A phenylalanine on a target helix sits in the middle of this site, with two small alanines beside it and a run of charged residues farther along. The target is the actin-like protein N-terminal domain-containing protein from an unclassified Asticcacaulis.

Target sequence: MPSEPVYSRAVITIDSHKAQITRLNHDSHHSHLIRASGKSTPQHNSDVRHVHEFFAAVCDDLTGLEQVLVTGGHSGLSEFRHYVTSHRPALVNRIVGYETVNDPTEGQRVAFGRAYFDKIRDGLVP

Starting minibinder, 63 residues: MEEAEALDFENATDEEFEEMYKRLRRFVEALRKRGFRDPAARRELNRLYMIFHAALRRAMRKR

The two are predicted to dock like this:
């Protein structure tokens, strides 16, 4: 019986409103989107709890992964990094890097991540 | 020559980057089969990874 793909690594692209999460291995990948609630309440755009709930949902989705590469714009990375270091210290050790990018395609995320993780596996860390 | 190389990287499609990664992986696997004991081979591998990532960073910084 063919096995389901097993993903121990992911590359994400994140800001304060959405996260594109691409799980991958050398042969396959699967992406999905987690969005901050776009139409939940009239107060969502000023509610710090709303942003933290979104970041929490993203971190929950990353639970169990061995390595994560985080990409995004400078301010989005700074906000997410701050959230992780303050509220999710167990995830800090899983994140192998933060890379500033401008809205990468799924293919770009996959290629960048695969090579990034391969370089670490080969003992050639940044 | 360098300008031609820059245009290739700047204009690479997702499929071209996937093909470039597959070629990199084949080189890596070939070196692994021979045993990664040669420091010069390891330095060359690091250089190849750095070139590949630089090309992708340039593509991902562009619109």
């Amino acid at each position: 019986m063919p096995s389901e793909p097993v993903y121990s690594r992911a590359v994400i692209t994140i800001d304060s409103h959405k996260a594109q999460i691409t799980r991958l291995n050398h042969d396959s990948h699967h992406s999905h989107l987690i969005r901050a609630s776009g139409k939940s309440t009239p107060q969502h755009n000023s509610d710090v709890r709303h942003v933290h709930e979104f970041f929490a949902a993203v971190c929950d989705d990353l639970t169990g992964l061995e390595q994560v590469l985080v990409t995004g714009g400078h301010s989005g990375l700074s906000e997410f990094r701050h959230y992780v270091t303050s509220h999710r210290p167990a995830l800090v050790n899983r994140i192998v890097g933060y890379e500033t990018v401008n809205d990468p395609t799924e293919g770009q995320r996959v290629a960048f991540g695969r090579a990034y993780f391969d370089k670490i596996r080969d003992g050639l860390v940044p | 020559m360098e300008e031609a190389e820059a245009l290739d990287f700047e204009n690479a499609t997702d499929e071209e980057f996937e093909e470039m990664y597959k070629r990199l992986r084949r080189f890596v696997e070939a070196l692994r089969k021979r045993g990664f004991r040669d420091p010069a081979a390891r330095r060359e591998l690091n250089r190849l990874y750095m070139i590949f990532h630089a090309a992708l960073r340039r593509a991902m910084r562009k619109r």

All structures and binding outcomes here are computed, not measured.

The binder lays two helices against the site. On the second, F52, H53, L56 and M60 cover that phenylalanine, target F112, and its neighbours A111 and A115, while Y49 lies among target D118, K119, D122 and L124. On the first, D14 meets target T105, and Y21 and R25 reach target H26. Every substitution is in the binder, and each design is built from and compared with the best so far, which I call the template.

The first design is D14K/R25A/M60R, and predicted binding is sharply reduced. In the template, D14 hydrogen-bonds to target T105, R25 does so to target H26, and M60 nestles among target V101, P104, Q108 and F112. The variant has no reliable docked position. A charge in that largely nonpolar methionine site is a plausible cause, but any of the substitutions could contribute.

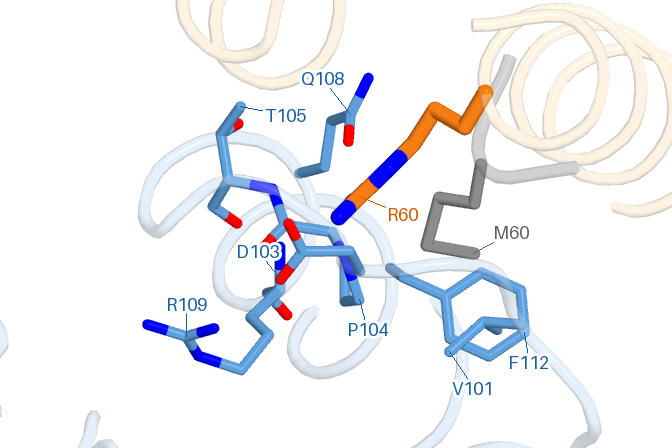
M60R overlaid on the template's pose, with the old side chain gray, the new one orange and target residues, including V101, P104, Q108 and F112, blue. Dashes in these pictures mark polar contacts in a single prediction; some don't hold up in repeat predictions, and the text doesn't count them.

R57P, on its own, is expected to hurt badly. The arginine forms a salt bridge with target E99 and rests against target F112. Proline cannot make that bridge and lacks the backbone NH a helix needs, so it may also distort the second helix.

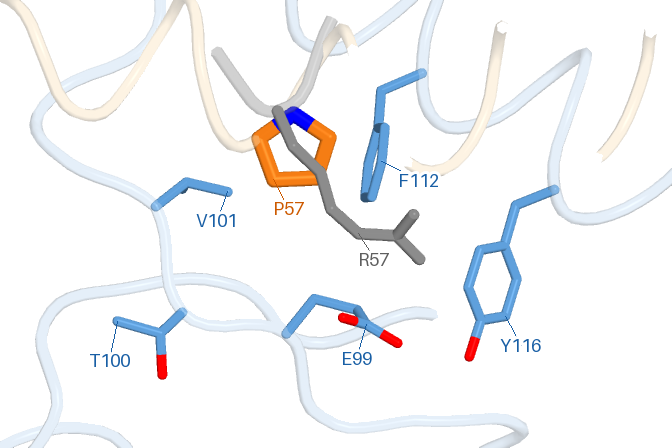
R57P beside target E99, F112 and Y116.

With R25H/Y49K, predicted binding falls steeply and no convincing complex emerges. Y49 normally lies against target A115, D118, K119 and L124 and hydrogen-bonds to D122. Lysine might seem suited to those aspartates, but it has no broad ring to cover the surface. The shorter histidine at 25 may also miss target H26.

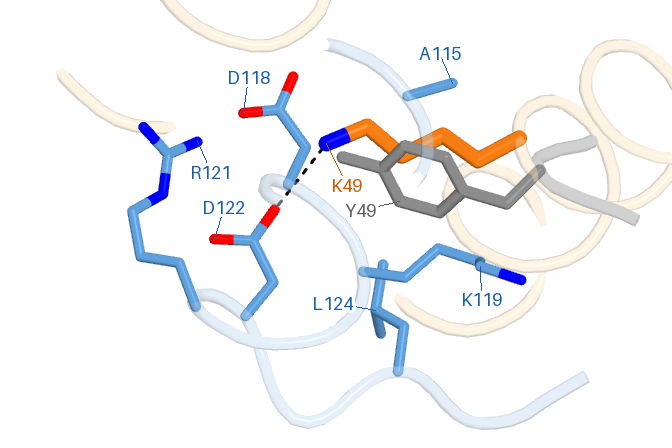
Y49K among target D118, K119, D122 and L124.

R25I alone also greatly reduces predicted binding. The template's arginine lies along target H26 and hydrogen-bonds to both its backbone and its side chain. Isoleucine has neither the reach nor the side-chain donors for this, which suggests that losing R25 could be enough to explain the earlier alanine and histidine designs.

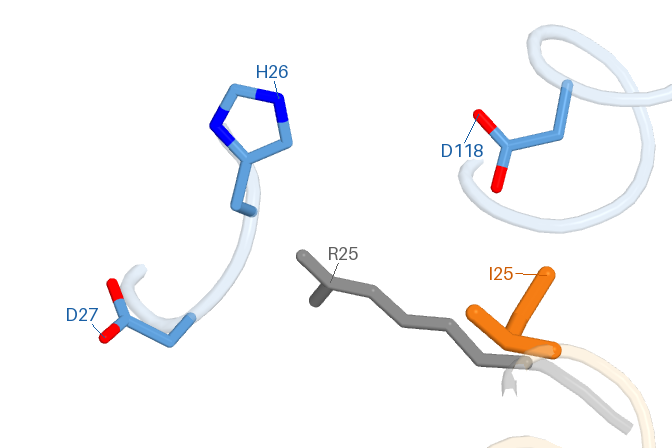
R25I near target H26, D27 and D118.

Next is Y21R/V28E/M50G, which is expected to hurt severely. Y21 fits between target H26, R114, A115 and D118 and hydrogen-bonds to the aspartate, whereas V28 and M50 only graze the target. Arginine at 21 could be repelled by target R114, and glycine could loosen the second helix, but the effects cannot be separated.

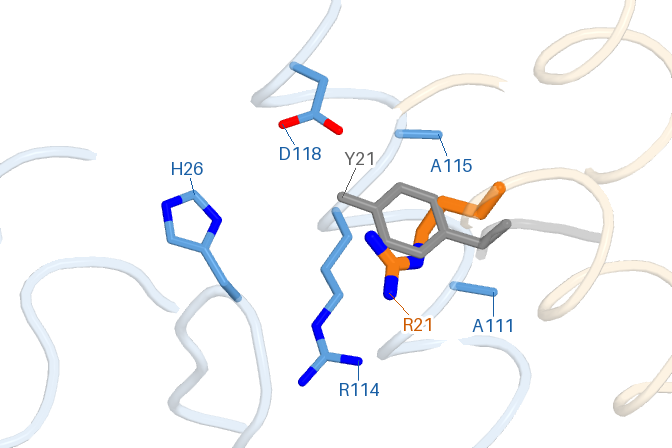
Y21R with target H26, R114, A115 and D118.

The single substitution Y21D leaves predicted binding much reduced. Aspartate gives up the ring's packing and puts a negative charge near target D118, the tyrosine's former hydrogen-bond partner. Since designs with either charge here lose a dependable pose, the simplest inference is that the tyrosine itself is needed.

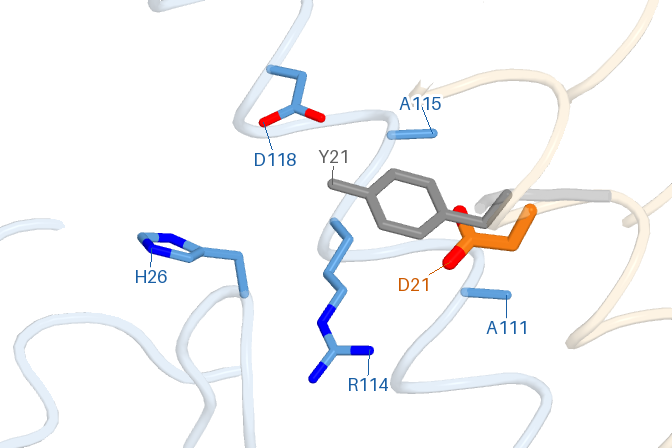
Y21D facing target H26, R114, A115 and D118.

For D14S/H53V/A59K, the prediction is a large loss of binding. H53 spans target F112, A115 and Y116 and bonds to the backbone of Y116, while A59 just brushes target Q108. Valine is short and a poor helix former, so it may leave the patch underfilled. Serine could also weaken the link from position 14 to target T105.

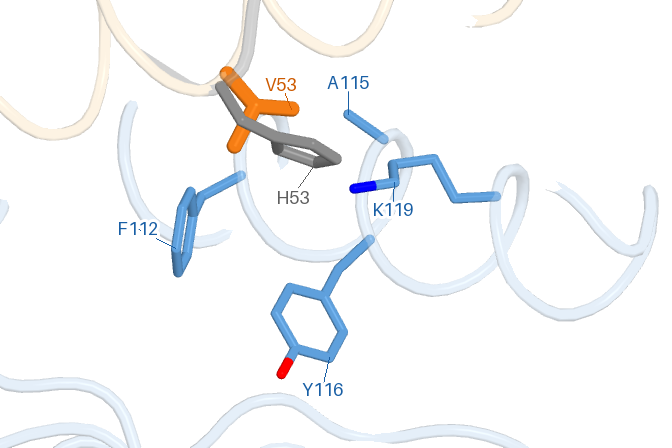
H53V over target F112, A115, Y116 and K119.

R61K leaves predicted binding essentially unchanged. The arginine skims target T100 and N102, and lysine keeps the charge and a faint contact with N102. Nearby, binder R63 gains packing against target T105, while M60 loses its backbone hydrogen bond to target N102. These shifts may offset each other, and the substitution is not kept.

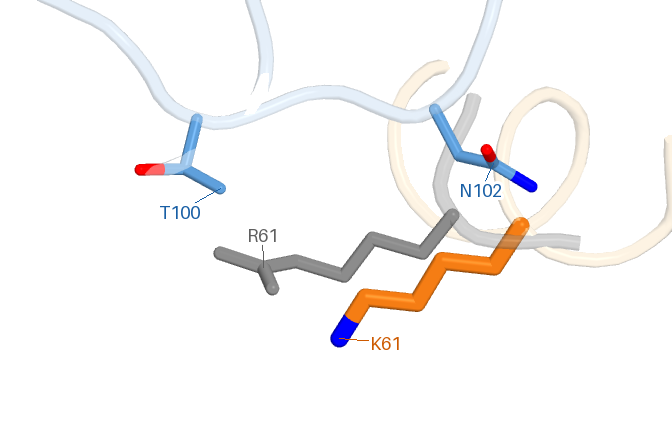
R61K next to target T100 and N102.

R25H/Y49R/K62L is expected to hurt a great deal. K62 is marginal to the interface, so suspicion falls on the loss of R25's bonds to target H26 and of the Y49 ring. Arginine could in principle pair with target D118 or D122, yet no credible complex is found.

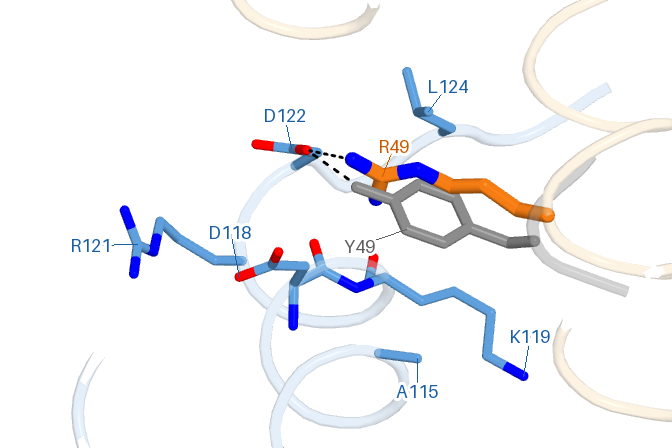
Y49R amid target D118, K119, D122 and L124.

With L56Y alone, predicted binding drops sharply. The leucine sits directly on target A111 and F112, and the tyrosine version cannot be placed with any certainty. An alanine lets an opposing helix approach closely, so there is probably too little room here for a long, rigid ring with a polar tip.

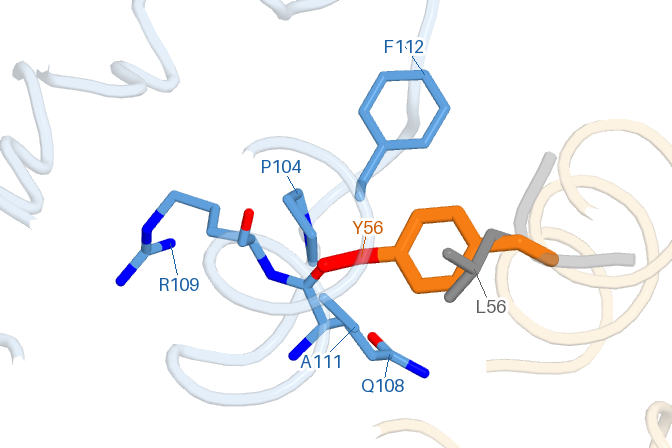
L56Y against target Q108, A111 and F112.

R32N/N46Y/M60L strongly reduces predicted binding. Removing R32 should relieve its proximity to the like-charged target R121, but any benefit is outweighed. Tyrosine may crowd target L124, where N46 rests, and branched leucine may not follow methionine's flexible path between target P104 and F112. No trustworthy pose is available to distinguish these ideas.

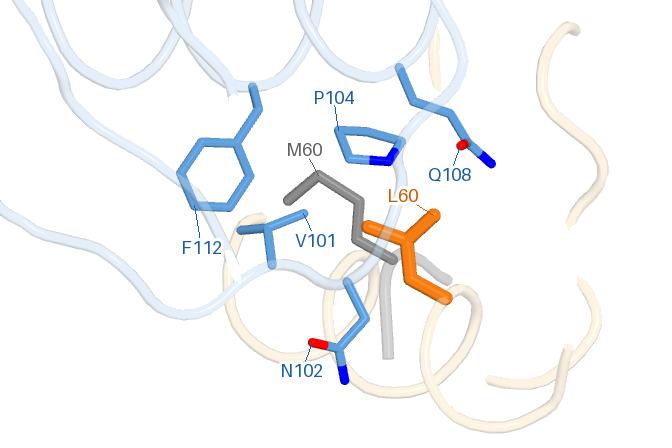
M60L among target V101, P104, Q108 and F112.

R32Y/M60W is expected to hurt, though less drastically. Y32 settles against target D122, and W60 keeps the methionine's packing partners while trading the backbone bond with target N102 for a hydrogen bond to Q108. Binder E18 gains a salt bridge to target R114 and binder R42 reaches target G123 and L124, but Y49 loses its bond to target D122. Added contacts evidently need not mean a better fit.

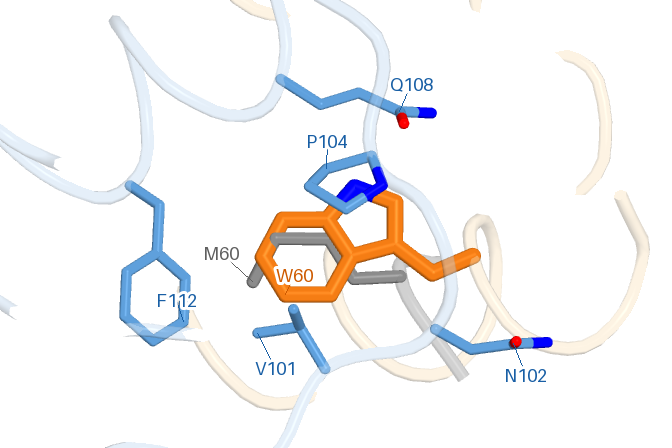
M60W with target V101, N102, P104, Q108 and F112.

Predicted binding for L45M/Y49E/R57E is far below the template's. Originally L45 touches target L124, Y49 bonds to target D122 and R57 pairs with target E99. Both new glutamates would face acidic residues, so repulsion is a likely contributor, on top of the missing ring and salt bridge.

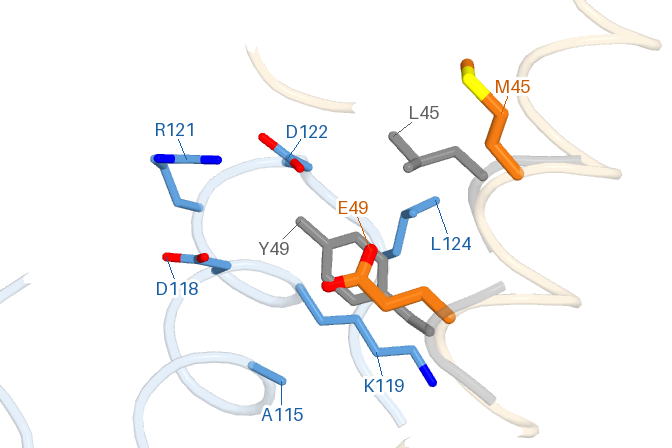
Y49E and L45M superimposed on the template's pose, near target D118, K119, D122 and L124.

L24E/K62E brings another large reduction in predicted binding. L24 has only a glancing contact with target A115, as K62 does with target N102, so direct contacts explain little. Perhaps the leucine helps hold the binder's helices together, in a place where a charge is costly.

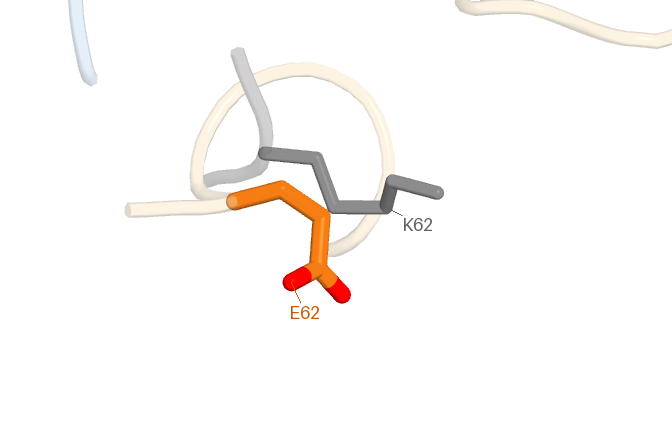
K62E, with no target residue near enough to draw.

F36L greatly improves predicted binding and becomes the new template. This residue lies in the loop between the binder's helices and only brushes target D122, before and after. The gains appear elsewhere: R42 hydrogen-bonds to the backbone of target G123, and Y49 to that of target D118. The smaller side chain may let this end of the binder seat more comfortably.

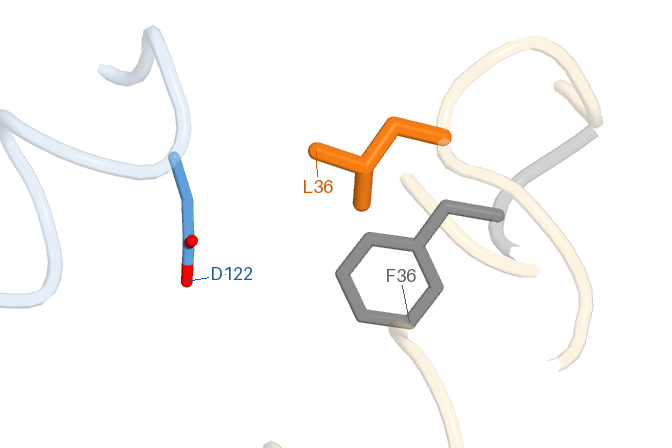
F36L beside target D122.

On that template, F17V/K22R/A55G is expected to help, and all three substitutions are carried forward. F17 leans on target Q108, whereas valine only skirts target G107, Q108 and A111. Positions 22 and 55 have no consistent target contact. Binder R61 gains packing and a backbone hydrogen bond at target T100, while R25 loses its bond to the side chain of target H26 and Y49 its contact with target A115. The binder may shift subtly, but the contacts do not clearly explain the gain.

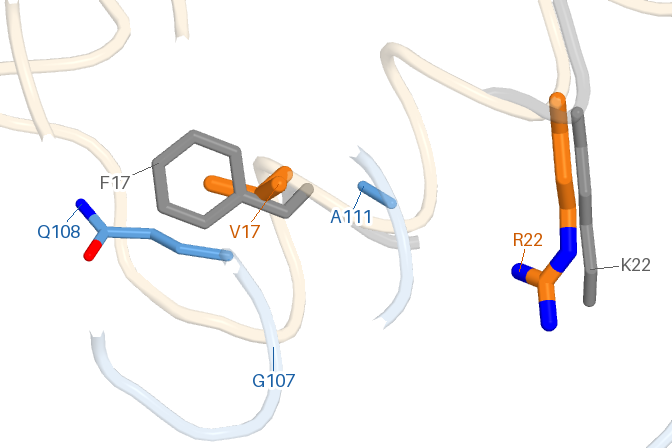
F17V and K22R, shown with target G107, Q108 and A111.

Adding L7I/H53L improves predicted binding, and this design takes over as the template. Leucine gives up the histidine's bond to the backbone of target Y116 and its contact with K119, but still covers target F112, A115 and Y116. Binder N46 also gains a hydrogen bond to target K119. Leucine is nonpolar, and longer and more helix-friendly than the valine tried earlier, so it plausibly suits this patch. Position 7 makes no lasting target contact, though an indirect effect remains possible.

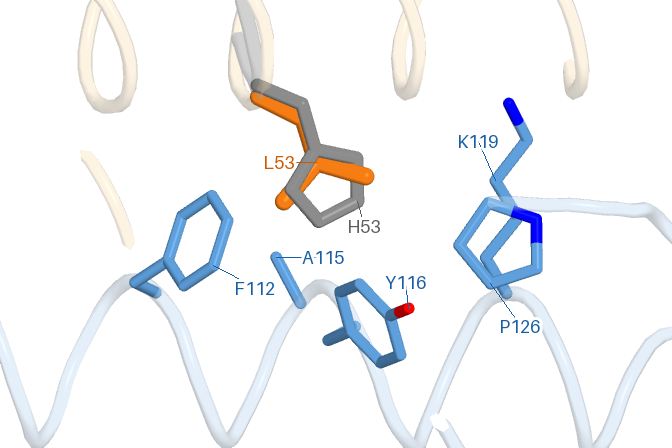
H53L over target F112, A115, Y116 and K119.

R32E/L53R/R61N is expected to hurt heavily. In the current template, R32 forms a salt bridge with target D122 despite the nearby R121, so reversing its charge may just exchange one repulsion for another. R61 pairs with target E99, a salt bridge asparagine cannot make, and arginine at 53 would bring charge onto a nonpolar patch. The variant has no well-defined binding mode.

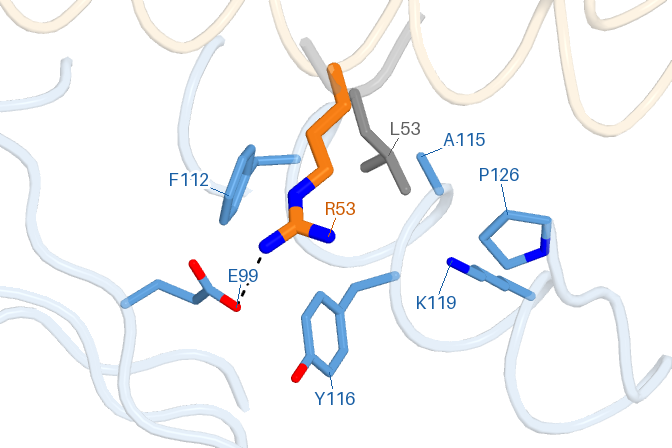
L53R near target E99, F112, A115 and Y116.

With L36E/L53Y, predicted binding is much reduced, so the template stays. L36 by now rests on target D122, and glutamate loses that contact, perhaps through repulsion. Y53 hydrogen-bonds to target E99 and still meets F112 and Y116, but leaves A115. Binder N46 loses its bond to target K119, and Y49 loses its backbone bond to target D118 and its packing on D122. Either substitution could be unseating this end of the interface.

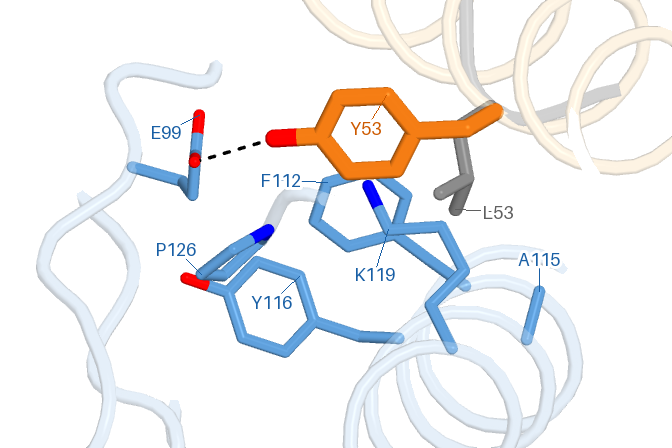
L53Y alongside target E99, F112, A115 and Y116.

The best design overall is L7I/F17V/K22R/F36L/H53L/A55G, with a confidently modelled interface and predicted binding far better than at the start.

Its sequence: MEEAEAIDFENATDEEVEEMYRRLRRFVEALRKRGLRDPAARRELNRLYMIFLAGLRRAMRKR

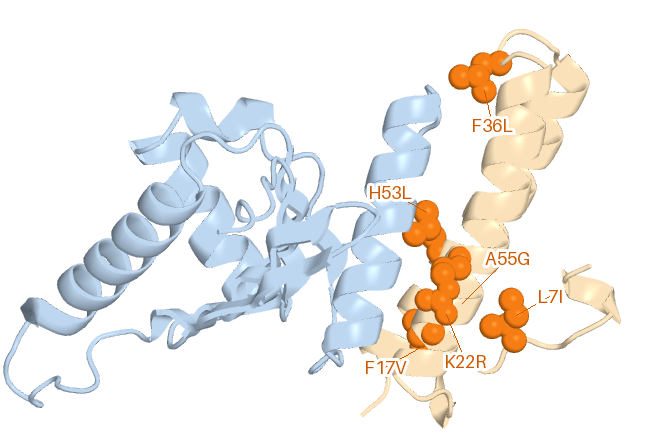
The whole final complex, with the target pale blue, the binder pale orange and side chains that differ from the start as orange spheres.

For this target, the predictions favor a nonpolar helical face over target A111, F112, A115 and Y116, supplied by binder F52, L53 and L56, with flexible M60 reaching toward target V101 and P104. They favor tyrosines at 21 and 49, which combine ring packing with hydrogen bonds around target H26, D118 and D122, and an arginine at 25 to reach the backbone of target H26. Around the rim, the best design pairs R57 and R61 with target E99, E29 with target R121 and R32 with target D122, while D14, R42 and N46 add hydrogen bonds. Leucine in place of phenylalanine at loop position 36 is the one gain traceable to a single substitution.

The clearest things to avoid, each tested alone, are aspartate at 21, isoleucine at 25, tyrosine at 56 and proline at 57. With less certainty, since they come in combinations, the predictions also disfavor charges at 24, 36, 49, 53 and 60, larger aromatic rings at 53 and 60, and an acidic side chain opposite target E99.